Side-chain preferences of an antibody Fv against a bacterial nucleoside 2-deoxyribosyltransferase

The surface this Fv covered on bacterial nucleoside 2-deoxyribosyltransferase lay mostly near the enzyme's C-terminus. A loop and short strand offered backbone groups for hydrogen bonding, an arginine followed, and a helix presented glutamates at one end and hydrophobic side chains toward the other.

Target sequence: MKIYIASSWKNQHAVEMLTTLLKDKGHEVLSFVENNYGEGHNHIAKVPMPFEEWVTTEHAEQSFKYDTDGATKSDLVIYISPSGKDAAAECGMAWAKGIPIIGLIAKGEDFGLMRKMMHDWVSRYTEIIEMVEYFNQIFNKS

Starting Fv: VH: QVQLVQSGAEVKKPGASVKVSCKAFGYTDTNYAMHWVRQAPGQGLEWVGWIKIGYGKTRYAQKFQGRVTMTRDTSISTAYMELSRLRSDDTAVYYCARSPDYGGYHFDSWGQGTMVTVSS VL: DIQMTQSPSSVSASVGDRVTIACQASQYVFLSLNWYQQRPGKAPQLLIYAAAILQSGVPSRFSGSGSGTDFTLTINSLQPEDFATYYCQQSMQGLITFGGGTKLEIK

Predicted structure:
């Protein structure tokens, strides 16, 4: 399957670890880690600048396209909490496209009404792997 | 090959509690959820809640919040549903049903049902 | 909560007929839709899970289709043992809702 991970840089380690586990199972994984540290991307934005200036750069445009394509063209979206506004917007795009969303939600995190977009959510990464394999079986049988 | 065997029929008065048991035979890992589903005479199916056997986590239908408690004893492969403050409209057959812990929560095994009659 | 609307509530048919039963969810449920058969005096039995996947041991005359909000159970070439009540069930977010049921009767 093609899997997009929606999360924040605060969860970099969780995203990297989950990406590795999913790739080992034969999935194609899209994430901000793959976009920024994958082949051909790890050296694009080297000059420090204010965010308002960065957002107008070609790197920002490419990242916007990568994230929106990932959210709208993948088979499955994984949301990893805690996260910010961009990951929430990406979940909204996936939901509108009918793409299933599963959540890896930190214990004690309070998320709002928009949790209804998710197929389900769990607190342990092993549980998320089981859910991914369920969807993989469904898509392979359909 | 899992078989689910439930406790026998119960007759209760309004205001009492009932505890129904469901014992699993055959494959006995704990990576599943046990659901409780009731059916009033001549009516459709109504979900009461589930318990995930491995972790003991529960989820209840809003209608039953505050009146239902689901537990399990993994040493004897048995799940329990206790419904309190019974009223006449709780009269139903109560089924236990097993599903995978994750995914679509489809009920691949069902108990024989336990009739609970609430009458004065 | 997600409401499940089944139609029709009952249908009369003859052996050999093709029957379709519809189920509609009040919200998008992806493929999280299952179908059950209940014969009188018996516990329900799983027919189809994930909208279209036949449970092991279920005859191939049963099929399911749909995704999102609109789902259909089809029985091709109706047999005498198929006269029963049929239920759809959704399971989004681990919250379970059944349809009201469809009683299939012999004509």
């Amino acid at each position: 399957m093609k899997i997009y991970i929606a999360s924040s840089w605060k969860n970099q380690h969780a995203v990297e670890m989950l990406t590795t586990l999913l790739k080992d199972k034969g999935h194609e994984v899209l994430s901000f880690v793959e976009n920024n540290y994958g082949e051909g991307h790890n050296h694009i934005a080297k000059v420090p600048m204010p965010f308002e200036e960065w957002v107008t750069t070609e790197h920002a445009e490419q990242s916007f396209k990568y994230d929106t394509d990932g959210a709208t063209k993948s088979d499955l979206v994984i949301y990893i909490s805690p996260s910010g506004k961009d990951a929430a917007a990406e979940c909204g795009m996936a939901w509108a496209k009918g793409i299933p969303i599963i959540g890896l939600i930190a214990k004690g995190e309070d998320f709002g009404l928009m949790r209804k977009m998710m197929h389900d959510w769990v607190s342990r990464y092993t549980e998320i792997i089981e859910m991914v394999e369920y969807f993989n079986q469904i898509f392979n049988k359909s | 090959q899992v078989q689910l065997v439930q406790s026998g029929a119960e007759v209760k008065k309004p205001g009492a509690s009932v505890k129904v048991s469901c014992k699993a035979f055959g494959y006995t890992d704990t990576n599943y959820a046990m659901h409780w589903v009731r059916q009033a005479p001549g009516q459709g199916l109504e979900w009461v809640g589930w318990i995930k056997i491995g972790y003991g986590k529960t989820r209840y239908a809003q209608k039953f919040q505050g009146r239902v408690t689901m537990t399990r004893d993994t040493s004897i492969s048995t799940a329990y549903m206790e419904l309190s403050r019974l009223r006449s409209d709780d009269t139903a057959v109560y089924y236990c049903a097993r599903s995978p812990d994750y995914g679509g929560y489809h009920f691949d095994s069902w108990g024989q049902g336990t009739m609970v009659t609430v009458s004065s | 909560d997600i409401q499940m609307t089944q139609s029709p509530s009952s249908v009369s048919a003859s052996v050999g007929d093709r029957v379709t039963i519809a189920c509609q969810a009040s919200q998008y449920v992806f493929l999280s839709l299952n179908w059950y058969q209940q014969r009188p005096g018996k516990a329900p039995q799983l027919l189809i899970y994930a909208a279209a996947i036949l449970q092991s041991g279920v005859p191939s005359r049963f099929s399911g289709s749909g995704s999102g909000t609109d789902f259909t159970l089809t029985i091709n070439s109706l047999q005498p043992e198929d006269f029963a009540t049929y239920y759809c069930q959704q399971s989004m977010q681990g919250l379970i809702t059944f349809g009201g049921g469809t009683k299939l009767e012999i004509k």

All structures and binding effects here came from computation, not measurement. Numbering is sequential along each chain. Antibody residues are marked heavy or light, and unmarked residues belong to the target. Each candidate was built on the template, meaning the best design up to that point.

1. After Y to W at heavy position 55 and I to L at light position 53, the Fv showed about the same predicted affinity as the template, which was retained. Heavy Y55 had hydrogen-bonded to R124 and lain against it, whereas tryptophan rested on E127. Heavy Y102 also lost touch with V122. Light L53 covered I138 and K141 as isoleucine had, consistent with their similar size and hydrophobicity.

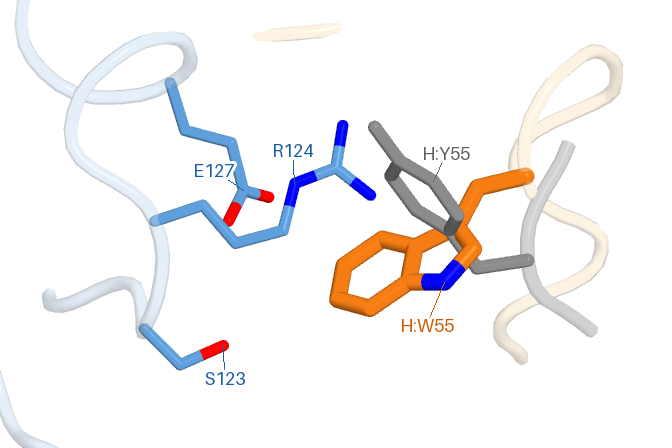
Y to W at heavy position 55 near R124 and E127, with the old side chain gray, the new one orange and target residues blue. Only one of the repeated predictions is pictured each time, with dashes for its possible hydrogen bonds; a bond that most other predictions lack is treated as absent in the text.

2. Swapping in Y to R at heavy position 55, Y to E at heavy 105, Y to R at light 28 and F to R at light 30 left a far weaker predicted binder, with no reliable placement. The original aromatics had contacted R124, D120, G98 and P100, respectively. Glutamate may have repelled D120, but no single change could be blamed.

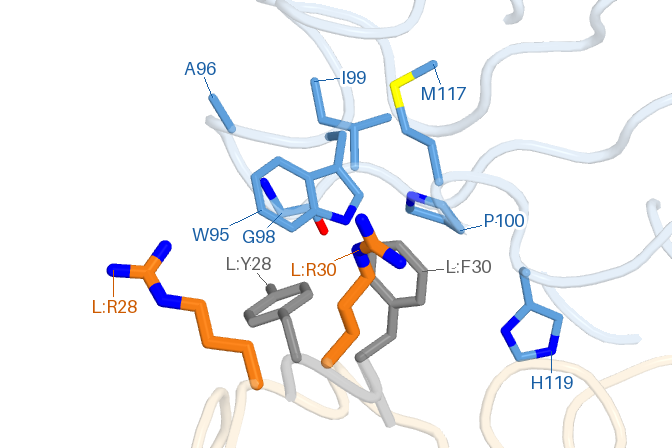
Light F30 and Y28, each changed to R, near target G98 and P100.

3. With Y to N at heavy position 55, G to I at heavy 103, Y to Q at light 49 and M to H at light 92, predicted affinity fell sharply. The new binding geometry was uncertain. Heavy Y55 had held R124, light M92 had rested on H119, and heavy G103 had skimmed H119 and Y134, where a branched side chain perhaps lacked room.

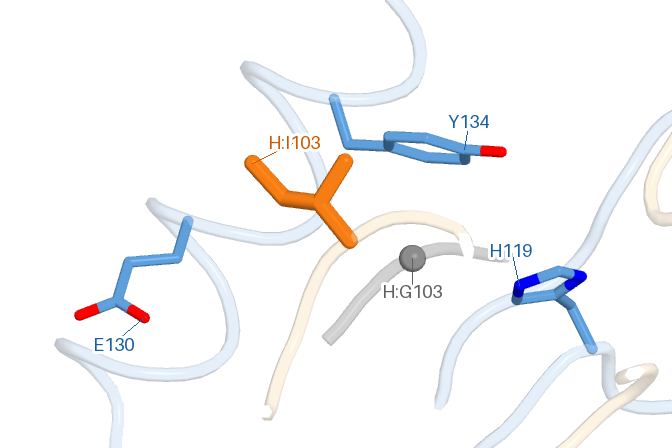
G to I at heavy position 103, overlaid on the template's pose near target H119, E130 and Y134.

4. When the Fv took on G to L at heavy position 103 and G to H at light position 94, its modelled engagement was badly impaired, and no convincing complex emerged. Heavy G103 had grazed H119 and Y134, and light G94 had grazed D120. Glycine permits tight turns and close approaches, either of which these loops may have needed.

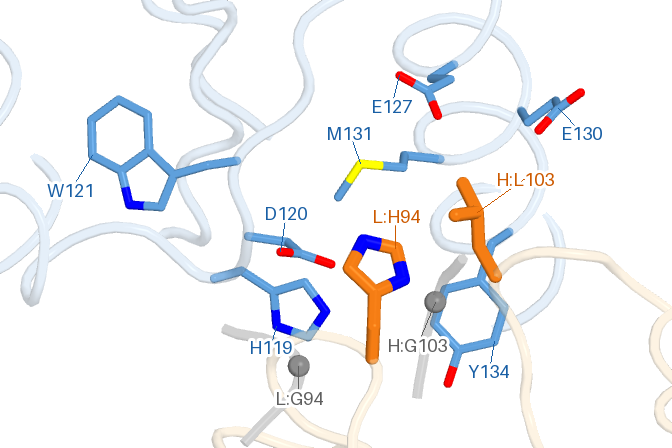
G to L at heavy 103 and G to H at light 94, near target H119, D120 and Y134.

5. After I to Y at light position 53 and Q to K at light position 93, the Fv showed a large loss in predicted affinity and could not be placed with confidence. Light Q93 had hydrogen-bonded to the backbone of K116, M118 and H119. Lysine cannot both donate and accept as an amide does, though tyrosine might equally have crowded I138 and K141.

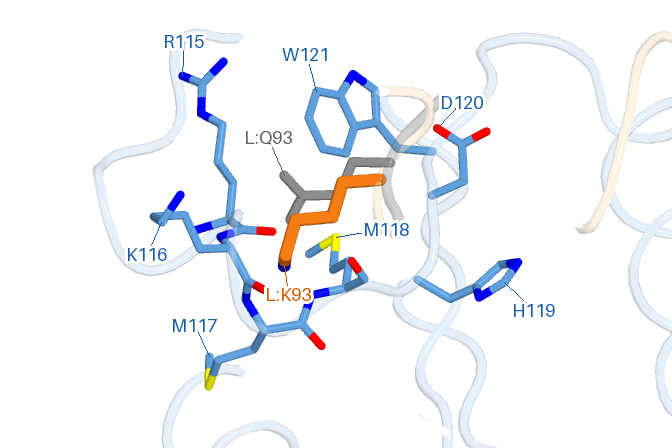
Q to K at light position 93, overlaid on the template's pose near target K116, M118 and W121.

6. Swapping in Y to H at heavy position 105 and G to R at light position 94 gave a much weaker predicted binder, without a dependable structure. Heavy Y105 had hydrogen-bonded to D120, which the shorter histidine may not have reached. Placing arginine near that aspartate did not rescue the pair.

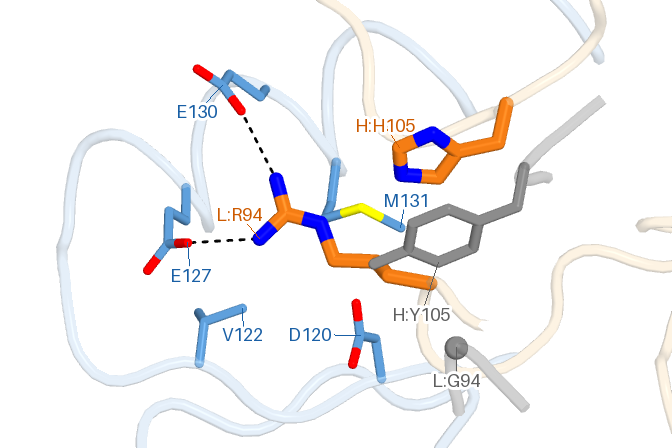
G to R at light 94 and Y to H at heavy 105, near target D120 and V122.

7. With F to N at light position 30, L to P at light 31, S to T at light 32 and Y to F at light 49, predicted affinity fell. Light P31 reached F135, but light N30 gave up P100, and light T32 touched H119 without serine's hydrogen bond. Light Q93 also lost its bond to K116 and its contact with W121, suggesting a disturbance beyond the altered loops.

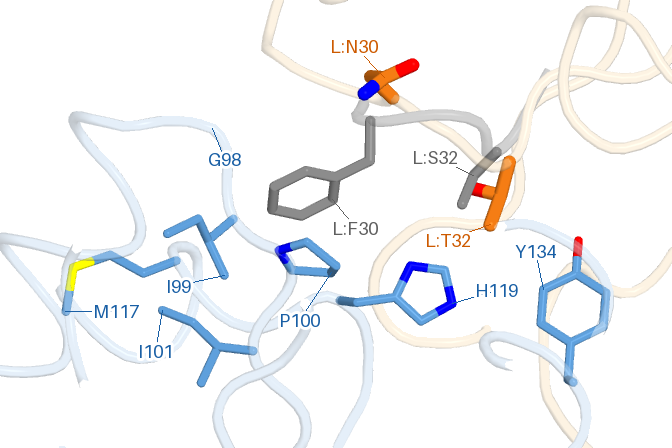
F to N at light 30 and S to T at light 32, near target P100 and H119.

8. When the Fv took on Y to W at heavy position 55, K to D at heavy 57, D to S at heavy 101 and S to A at light 32, its modelled engagement was enhanced, and this became the template. Heavy K57 had made no lasting contact, but aspartate formed a salt bridge with R124, despite lying near E127. Heavy W55 lay against R124, heavy S101 stayed off the target, and light A32 lost the hydrogen bond to H119. The salt bridge was a plausible source of the gain, though it was not tested alone.

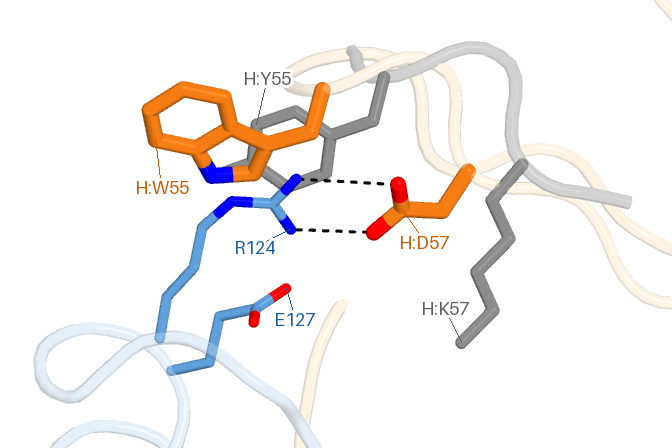
Y to W at heavy 55 and K to D at heavy 57, near target R124 and E127.

9. After W to E at heavy position 55, H to F at heavy 106, L to P at light 31 and G to N at light 94, the Fv showed a steep loss in predicted affinity. Heavy E55 abandoned R124 and sat near E127, probably repelled by it. The template's salt bridges from heavy D57 to R124 and heavy R59 to D120 disappeared. Light P31 met F135 and I138, and light N94 hydrogen-bonded to D120, without making up the difference.

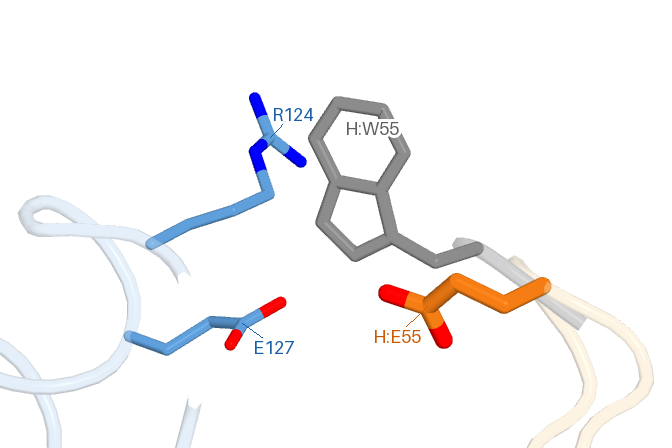
W to E at heavy position 55, near target R124 and E127.

10. Swapping in G to A at heavy position 103 and Y to E at light position 28 left a weaker predicted binder. Heavy A103 touched M131 and Y134 but lacked the backbone hydrogen bond to H119 that glycine made in this template. Light E28 lost tyrosine's contact with G98 and only brushed W95. Either loss could have mattered.

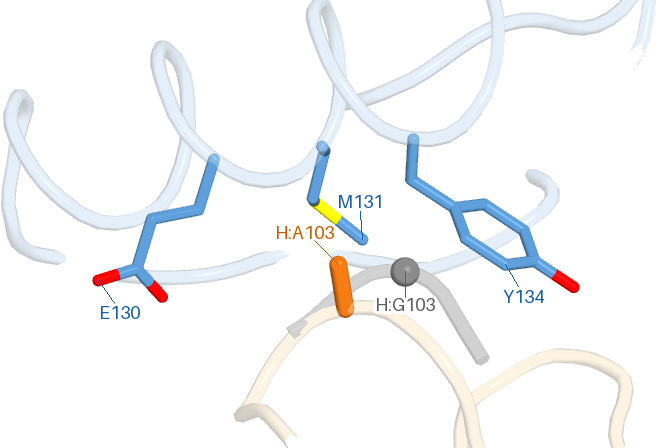
G to A at heavy position 103, near target M131 and Y134.

11. With R to W at heavy position 59 and F to D at light position 30, computed affinity fell a long way. Heavy R59 had paired with D120 and engaged W121, while tryptophan found no stable partner. Light D30 traded hydrophobic contact with P100 for a hydrogen bond to H119, possibly poor repayment for stripping water from a carboxylate.

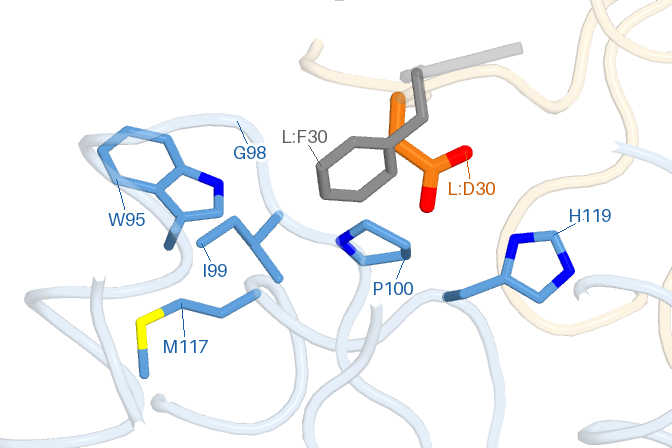
F to D at light position 30, near target P100 and H119.

12. When the Fv took on N to D at heavy position 31 and Q to H at light position 93, its predicted engagement was roughly preserved, and the template stood. Light H93 reproduced glutamine's backbone bonds and its packing against K116 and W121, plausibly because histidine also offers both donor and acceptor. Heavy D31 put a like charge near E130, which asparagine had only grazed.

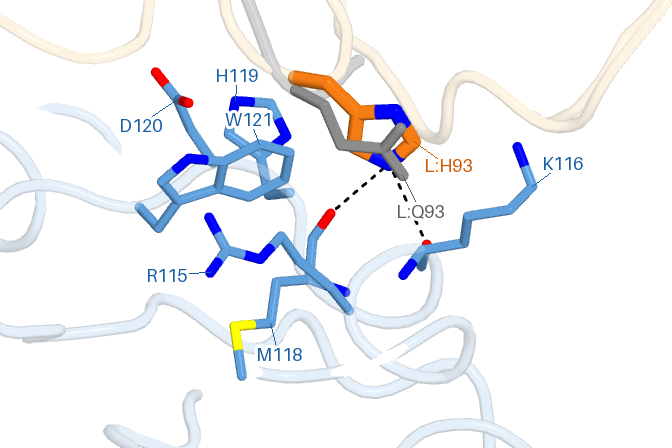
Q to H at light position 93, near target K116, M118, H119 and W121.

13. After K to T at heavy position 52, Y to V at heavy 102, G to K at heavy 104 and I to L at light 53, the Fv showed a major loss in predicted affinity. Heavy K52's salt bridge to E127 vanished, and heavy V102 touched V122 in place of E127, E130 and M131. Heavy K104 leaned on Y134, while light L53 kept only K141. A looser hold on the helix's acidic end seemed a likely cause.

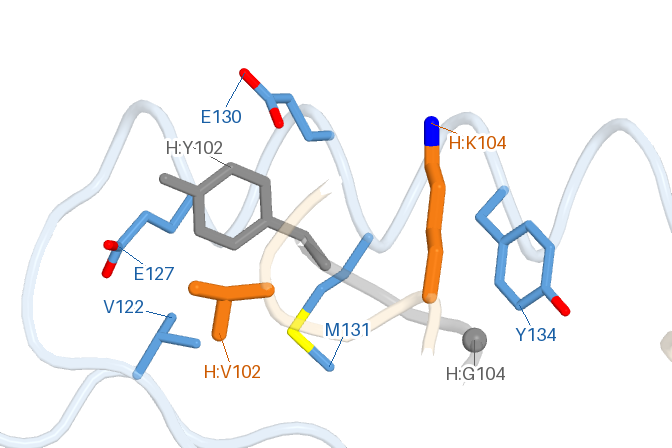
Y to V at heavy 102 and G to K at heavy 104, near target V122, E127 and Y134.

14. Swapping in W to Y at heavy position 55 and S to Q at heavy position 99 gave a stronger predicted binder, which became the template. The restored tyrosine kept R124, added E127 and hydrogen-bonded to T126, suggesting that a ring with a hydroxyl suited this polar patch. Heavy Y102 gained a backbone bond to E130 and light A50 reached Y134, although the heavy R59 salt bridge and heavy G103 bond were lost. Heavy Q99, like serine, made no persistent contact, so any contribution was presumably indirect.

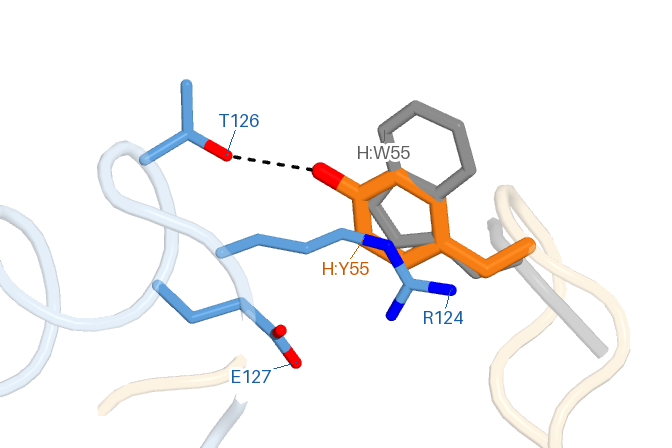
W to Y at heavy position 55, near target R124, T126 and E127.

15. With Y to K at heavy position 102, Y to F at heavy 105, Y to R at light 49 and G to I at light 94, predicted affinity dropped steeply, leaving no trustworthy arrangement to inspect. Lysine replaced the ring that had covered E127 and E130, and phenylalanine lacked the hydroxyl that had bonded to D120. Isoleucine also added bulk near D120, so several explanations fitted.

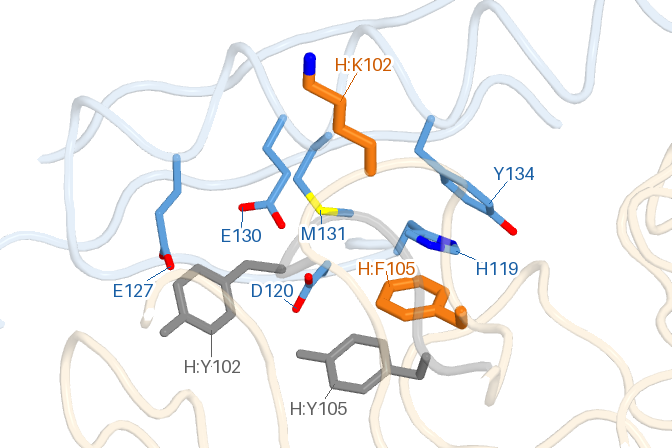
Y to F at heavy 105 and Y to K at heavy 102, near target D120, E127 and E130.

16. When the Fv took on D to E at heavy position 57, G to L at heavy 104, A to G at light 32 and G to R at light 94, its modelled engagement was severely impaired and its orientation unclear. Glutamate kept the charge that had paired with R124, albeit with longer reach. Replacing the glycines beside Y134 and D120 with large side chains was perhaps more disruptive.

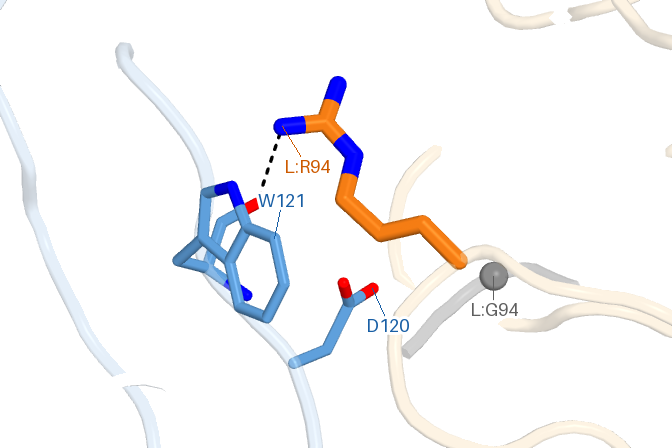
G to R at light position 94, near target D120 and W121.

17. After H to Y at heavy position 106, F to L at heavy 107, L to V at light 33 and I to L at light 53, the Fv showed near parity in predicted affinity, so the template was kept. Heavy Y106 settled against Y134, which histidine had only brushed, and light L53 retained I138 and K141. The other changed positions stayed out of regular contact. The contacts did not explain why the added packing brought no gain.

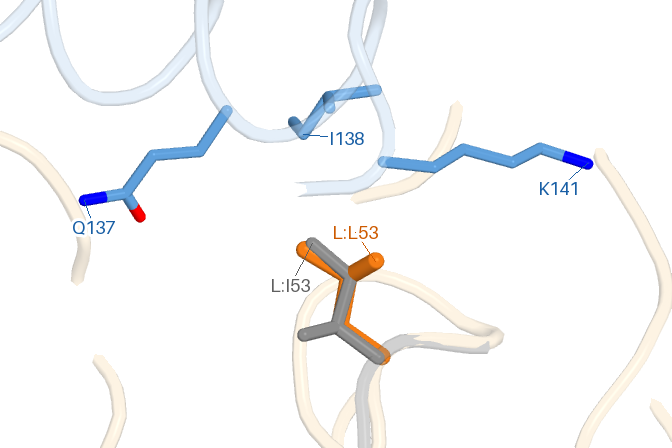
I to L at light position 53, near target I138 and K141.

The best design was candidate 14, predicted to bind far better than the start, with moderate confidence in its interface. It carried K to D at heavy 57, S to Q at heavy 99, D to S at heavy 101 and S to A at light 32.

Final Fv: VH: QVQLVQSGAEVKKPGASVKVSCKAFGYTDTNYAMHWVRQAPGQGLEWVGWIKIGYGDTRYAQKFQGRVTMTRDTSISTAYMELSRLRSDDTAVYYCARQPSYGGYHFDSWGQGTMVTVSS VL: DIQMTQSPSSVSASVGDRVTIACQASQYVFLALNWYQQRPGKAPQLLIYAAAILQSGVPSRFSGSGSGTDFTLTINSLQPEDFATYYCQQSMQGLITFGGGTKLEIK

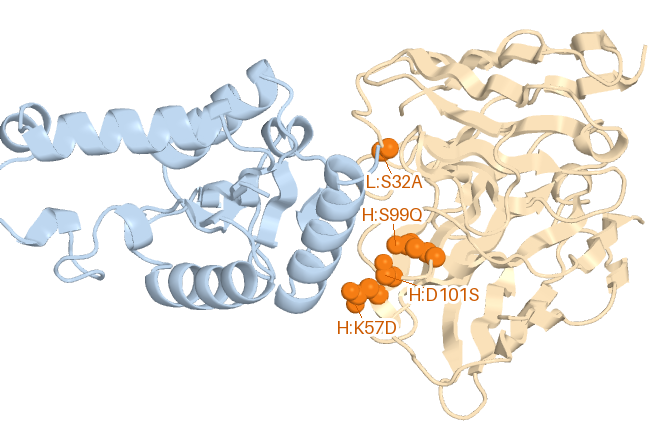
The final complex, with the target pale blue, the Fv pale orange and side chains that differ from the start as orange spheres.

On the heavy chain, the predictions favored complementary charges, with heavy D57 facing R124 and heavy K52 facing E127. They also favored tyrosines, with heavy Y55 at R124 and T126, heavy Y102 over E127 and E130, and heavy Y105 bonded to D120. On the light chain, they favored hydrophobic cover from light F30 over P100, F135 and F139, light A50 against Y134 and I138, isoleucine or leucine at light 53, and light M92 on H119. Glutamine or histidine at light 93 suited the target's exposed backbone. The predictions argued against charged residues at heavy 55 or light 28 and 30, and against replacing the glycines at heavy 103, heavy 104 and light 94, although each of these warnings came from candidates carrying several changes.